# Fitting an antibody to a Rotaria ENTH domain-containing protein

The antibody covers a mostly helical surface of an ENTH domain-containing protein from Rotaria, where tryptophans and aliphatic side chains lie alongside acidic residues and an arginine.

Target sequence: MSVNKNRSSTVYLNQLITNIPLRQKIADQNDRDKFEWNQWQSATKAINNVEVSPKEKHVRNLILGTFRLEGSRLFWSMMIRINIESHPVIGWKFCYIIHRLLRDGHKNVGLN

Starting antibody Fv: VH: QVQLTESGPGLVAPSQSLSITCTVSGFSLTNFDVHWVRQPPGKGLEWLVVIQFLGGKHYNSALKSRLSISKDNSKSQVFLKMNSLQTDDTAMYYCARMFPQNYWGQGTTLTVSS VL: DIELTQSPATLSVTPGDSVSLSCRASQSVGSNLHWYQQKSHESPRLLIKYATSLMSGIPSRFSGSGSGTDFTLSINSVETEDFGMYFCQQDYSMVVTFGGGTKLEIK

Numbering is sequential along each chain. Initially, heavy-chain loops cover target W37 and W40, while light-chain K49 and D91 form salt bridges with target E36 and R81, respectively. All structures and outcomes here are computed predictions about the interface, not measurements. Each trial changes the best design so far, called the parent sequence.

## Trial 1

Problem: What do heavy-chain F99W and light-chain D91T do together?

Solution: They are predicted to weaken binding greatly. Heavy-chain F99 nestles among target W40, L74, M78 and R81, and light-chain D91 pairs with that arginine. The variant cannot be placed reliably; crowding by tryptophan, loss of the charge, or both may be responsible.

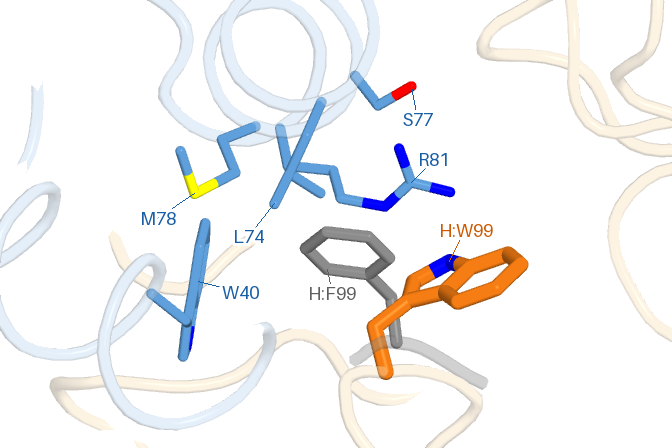
Heavy-chain F99W overlaid on the parent pose, with the old side chain gray, the new orange, and target W40, L74, M78 and R81 blue. Here and below, any dashes link polar atoms that lie close in one sampled model; only those that persist from model to model count as bonds in the text.

## Trial 2

Problem: How do heavy-chain Q101G and light-chain Y92F fare?

Solution: The calculation favors them, and both enter the parent sequence. Heavy-chain Q101 only grazes target D33 and W37, whereas glycine makes a backbone hydrogen bond to target E36. That glutamate also gains contact with heavy-chain F99 and a hydrogen bond from light-chain Y50, while light-chain N32 bonds to target S77. Light-chain position 92 still just brushes target I80. Removing the glutamine side chain may let the loops settle closer, though neither change is tested alone.

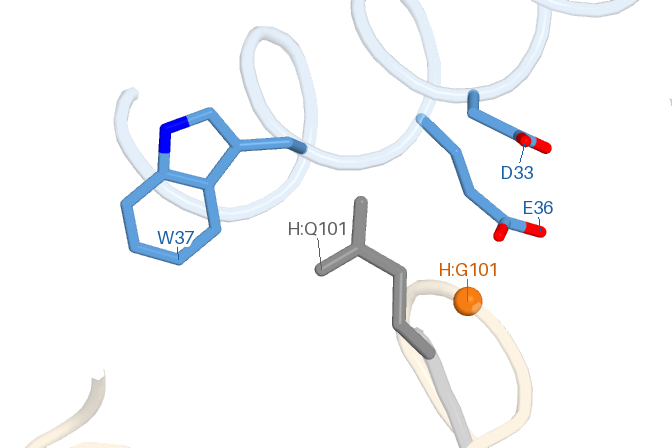
Heavy-chain Q101G beside target D33, E36 and W37.

## Trial 3

Problem: What follows from light-chain Y50K and S56A, both in CDR-L2?

Solution: The pair is strongly disfavored. It removes the tyrosine that hydrogen-bonds to target E36 and the serine lying against target Q29 and N30. Lysine might seem a natural partner for glutamate, but no dependable pose emerges to support that pairing.

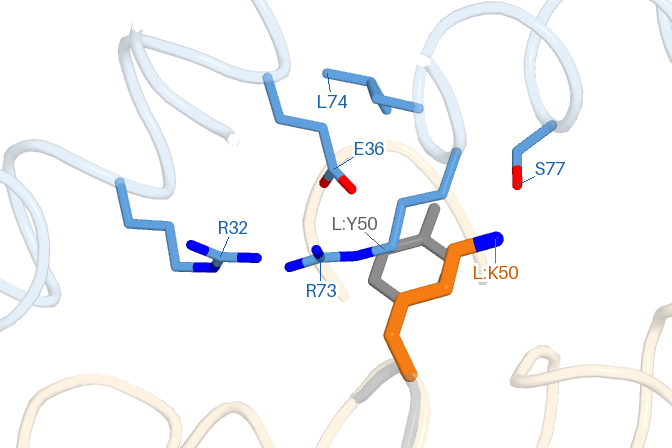
Light-chain Y50K overlaid on the parent pose near target R32, E36, R73, L74 and S77.

## Trial 4

Problem: What is the effect of heavy-chain F53L with light-chain S93T?

Solution: Binding is predicted to strengthen, so both are kept. Leucine covers target W40 and I82 as phenylalanine does, suggesting that this nonpolar patch needs no ring. Threonine, like serine, only skims target I80. Heavy-chain Q52 gains a hydrogen bond to the target I80 backbone, although light-chain S56 loses its packing against target Q29 and N30.

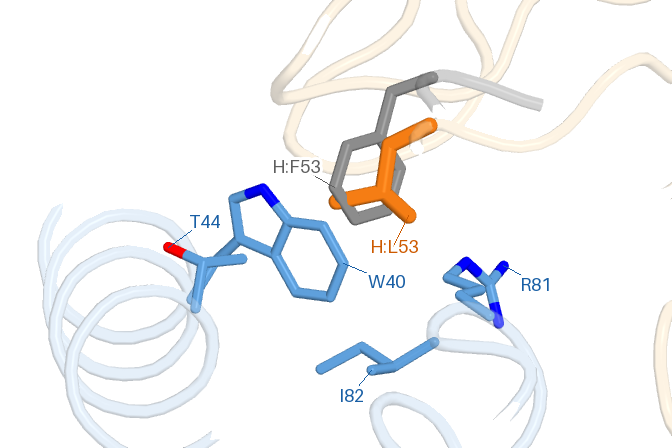
Heavy-chain F53L among target W40, T44, R81 and I82.

## Trial 5

Problem: Where does heavy-chain F32V lead when combined with light-chain N32S, L54I and M55S?

Solution: Predicted binding is about the same, and the parent sequence stays. Valine largely gives up phenylalanine's contact with target W37 and W40, and neither new serine steadily reaches the target. The light-chain I54 backbone hydrogen-bonds to target R32, while light-chain Y50 switches from target E36 to S77. Gains and losses may cancel.

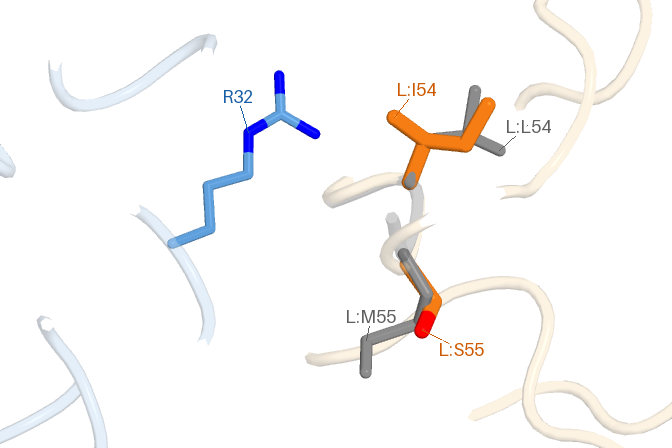
Light-chain L54I and M55S near target R32, with the parent overlaid on the new pose.

## Trial 6

Problem: What happens with heavy-chain F32L and P100Y plus light-chain L54M and S56Q?

Solution: The calculation strongly disfavors the set. Heavy-chain P100 fits against target E36, W37 and W40, but tyrosine instead meets D33 and W37. Neighboring heavy-chain F99 loses target E36, L74 and M78, suggesting that the bulkier residue disturbs CDR-H3. Heavy-chain L32 retains the tryptophan contacts, while the light-chain changes loosen contact with target Q29 and forfeit the hydrogen bond to N30.

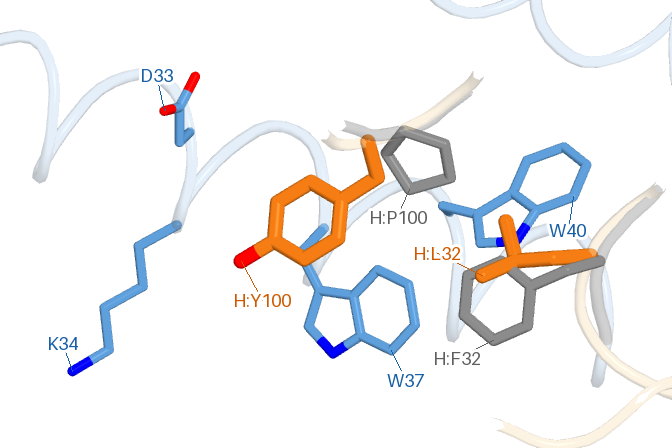
Heavy-chain P100Y and F32L near target D33, K34, W37 and W40, with the parent overlaid on the new pose.

## Trial 7

Problem: How does light-chain L54Y fare alone?

Solution: The calculation finds little difference, so leucine stays. Either side chain rests against target Q29, and the ring adds no new partner.

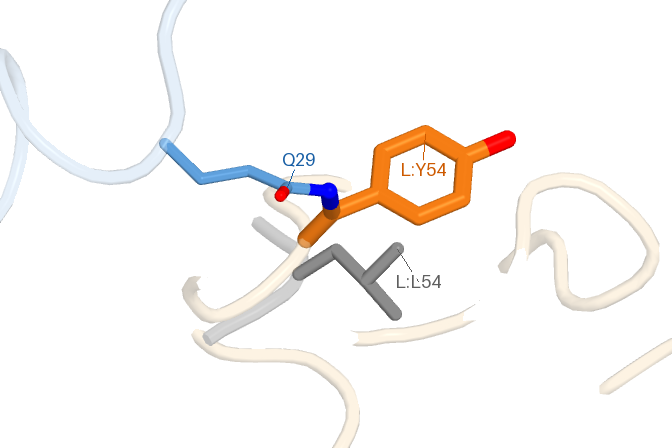
Light-chain L54Y beside target Q29.

## Trial 8

Problem: What comes of heavy-chain D33Y, F99V and G101S with light-chain T93G?

Solution: Modelled binding weakens sharply, and the variant's placement is uncertain. Valine is probably too short to replace heavy-chain F99 among target E36, W40, L74, M78 and R81. However, the other changes alter residues touching target R81, E36 and I80, so the cause is not isolated.

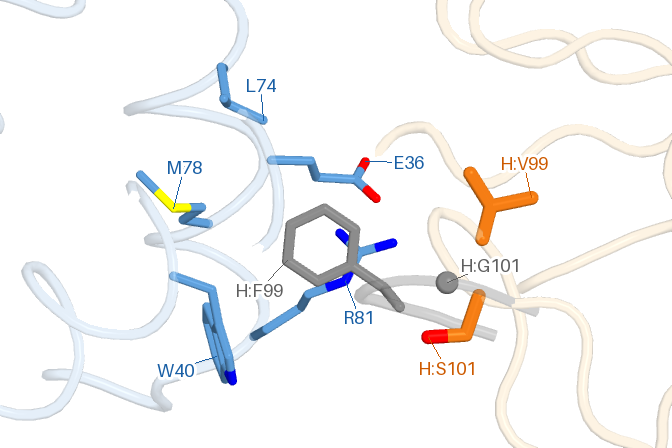
Heavy-chain F99V and G101S overlaid on the parent pose near target E36, W40, L74, M78 and R81.

## Trial 9

Problem: What does light-chain M94P do in CDR-L3?

Solution: It is predicted to strengthen binding and joins the parent sequence. Methionine touches target I80 and R81, whereas proline keeps only I80, and heavy-chain Q52 loses its hydrogen bond to the target R81 backbone. These contacts do not explain the gain; proline may stiffen the loop in a suitable shape.

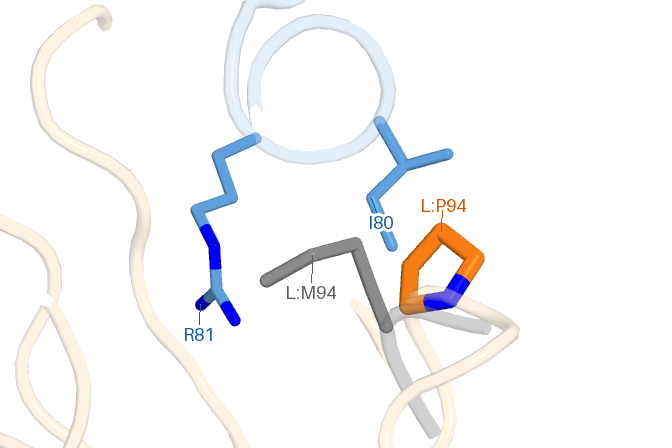
Light-chain M94P beside target I80 and R81.

## Trial 10

Problem: How does light-chain Y50K behave alongside heavy-chain R97N?

Solution: This pair is heavily disfavored and yields no trustworthy pose. Light-chain Y50 both leans on and hydrogen-bonds to target E36. Heavy-chain R97 has no lasting target contact, though it could support its loop. The echo of trial 3 casts suspicion on Y50K without isolating it.

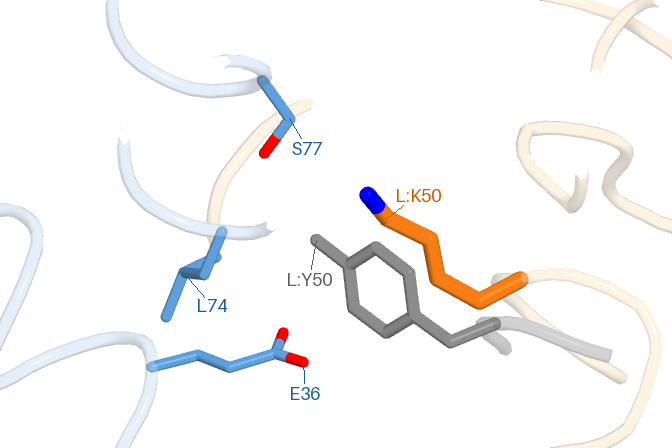
Light-chain Y50K near target E36, L74 and S77.

## Trial 11

Problem: What results from heavy-chain F99Y with light-chain L54P, S56E and F92Y?

Solution: Much weaker binding is predicted. Heavy-chain Y99 keeps target W40, M78 and R81 but loses E36 and L74, perhaps because its hydroxyl suits this largely nonpolar site poorly. The CDR-L2 changes give up target Q29, N30 and D33, while light-chain position 92 remains peripheral. The light-chain Y50 bond to target E36 and the heavy-chain D33 salt bridge to target R81 also disappear, and new contacts elsewhere do not compensate.

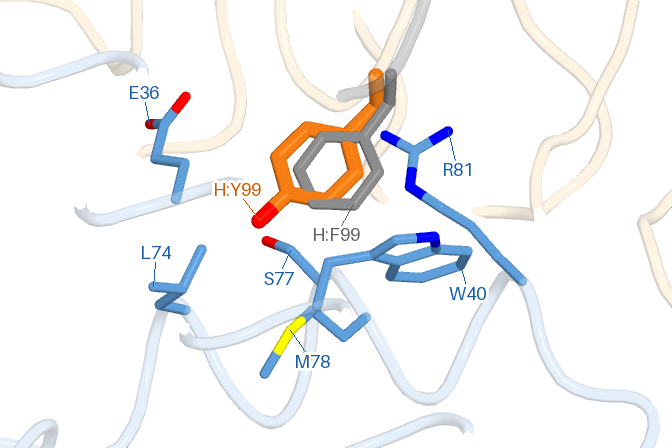
Heavy-chain F99Y among target E36, W40, L74, M78 and R81.

## Trial 12

Problem: What about heavy-chain F32A, H35R and F99Y with light-chain Y50D?

Solution: The calculation disfavors them by a wide margin, and the pose shifts. Light-chain D50 puts negative charge beside target E36, probably turning a hydrogen bond into repulsion. Heavy-chain A32 loses target W37, heavy-chain Y99 loses target L74 and M78, and the new arginine finds no steady partner. Any of these could contribute.

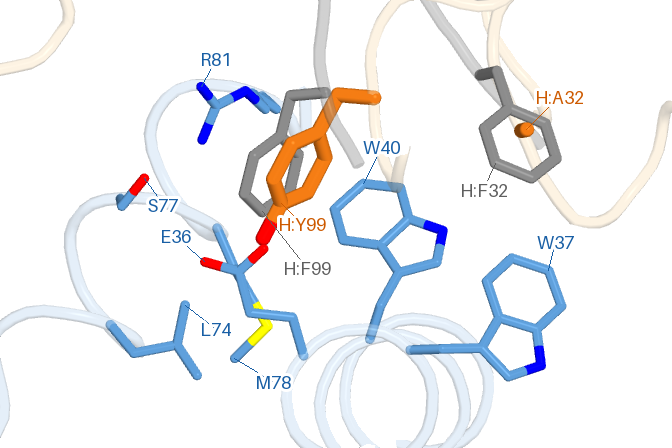
Heavy-chain F99Y and F32A near target E36, W37, W40, L74, M78 and R81.

## Trial 13

Problem: How do heavy-chain T30S, D33N and G101S fare with light-chain F92A?

Solution: The set is favored and carried forward. Heavy-chain position 33 trades a salt bridge with target R81 for a hydrogen bond to its backbone. Heavy-chain L53 and L54 gain packing against target T44 and I90, respectively, which may outweigh the contacts that heavy-chain positions 99 and 101 lose with target E36. Heavy-chain S30 has no steady partner, and light-chain A92 only brushes target I80. No single change can claim the credit.

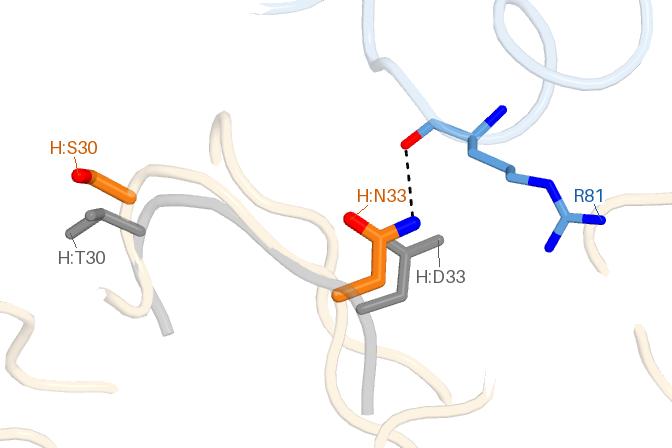
Heavy-chain D33N and T30S with target R81.

## Trial 14

Problem: What does heavy-chain F32Y do with light-chain N32D, S56H and T93S?

Solution: Predicted binding hardly moves, leaving the parent sequence unchanged. Tyrosine hydrogen-bonds to target W37 and Q41 while still covering W40, and histidine keeps the bond to target N30 and adds packing. The other changes remain marginal to the interface. The new hydrogen bonds may merely repay the cost of displacing water.

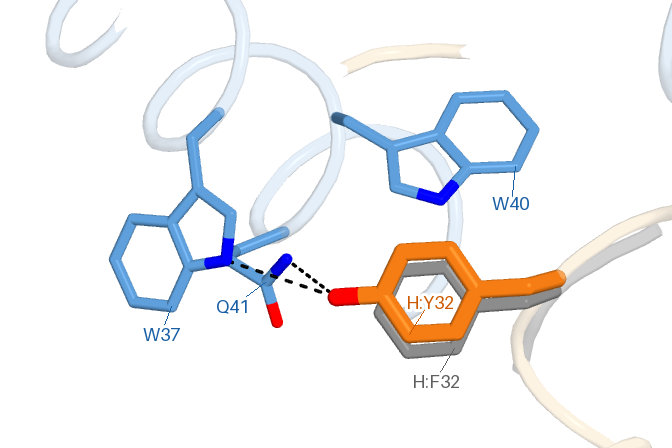
Heavy-chain F32Y beside target W37, W40 and Q41.

## Trial 15

Problem: What follows from heavy-chain Q52E and L54H, both in CDR-H2?

Solution: They are predicted to weaken binding severely. Glutamine hydrogen-bonds to the target I80 backbone and lies against R81; glutamate, unable to donate such a bond, turns to target N83. Histidine keeps leucine's contact with target I90 but exchanges I82 for N48. Light-chain Y50 also loses its bond to target E36. Added charge and polarity appear to suit this patch poorly.

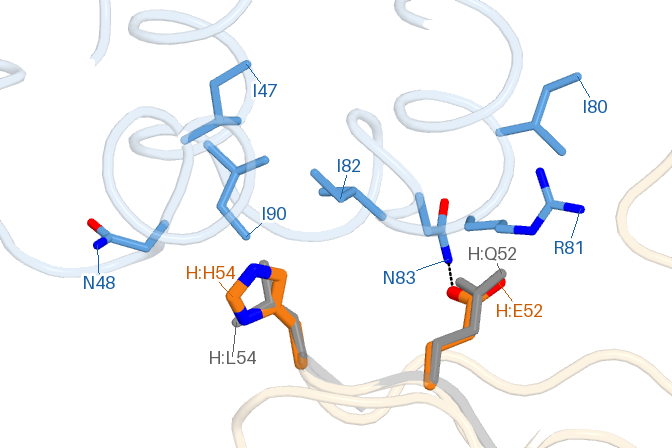
Heavy-chain Q52E and L54H near target N48, I80, R81, I82, N83 and I90, with the parent overlaid on the new pose.

## What the predictions favor

The best design comes from trial 13 and is predicted to bind far more strongly than the start. It carries heavy-chain T30S, D33N, F53L and Q101S, with light-chain Y92A, S93T and M94P.

Final sequence: VH: QVQLTESGPGLVAPSQSLSITCTVSGFSLSNFNVHWVRQPPGKGLEWLVVIQLLGGKHYNSALKSRLSISKDNSKSQVFLKMNSLQTDDTAMYYCARMFPSNYWGQGTTLTVSS VL: DIELTQSPATLSVTPGDSVSLSCRASQSVGSNLHWYQQKSHESPRLLIKYATSLMSGIPSRFSGSGSGTDFTLSINSVETEDFGMYFCQQDATPVVTFGGGTKLEIK

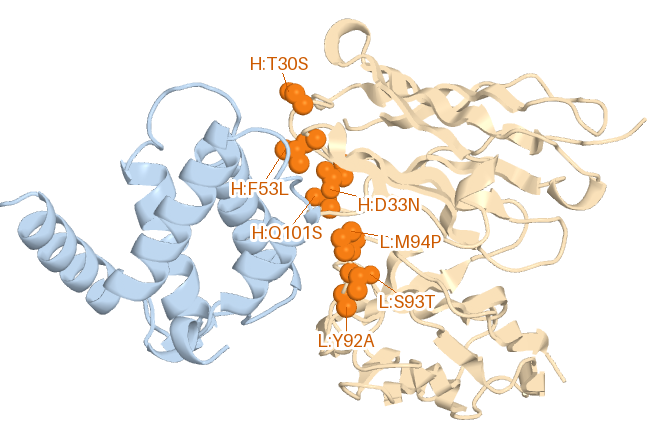
The final complex, with the target pale blue, the antibody pale orange, and side chains that differ from the start as orange spheres.

The predictions favor a closely fitted nonpolar center. Heavy-chain F99 sits among target W40, L74, M78 and R81, while heavy-chain F32 and P100 cover target W37 and W40. Heavy-chain leucines 53 and 54 extend this cover over target T44, I82 and I90. Proline at light-chain position 94, against target I80, is the only change favored in isolation.

Around that center, the favored designs match polar partners. Light-chain K49 offers positive charge to target D33 and E36, light-chain Y50 offers a hydrogen bond to E36, and light-chain D91 pairs with target R81. The neutral amides of heavy-chain N33 and Q52 engage the target backbone at R81 and I80. Light-chain positions 54, 92 and 93 accept more variety.

Although the evidence comes from combined changes, the predictions argue against resizing heavy-chain F99 or giving it a hydroxyl, enlarging heavy-chain P100, placing either charge at light-chain position 50, removing the charge of light-chain D91, or making heavy-chain positions 52 and 54 more polar.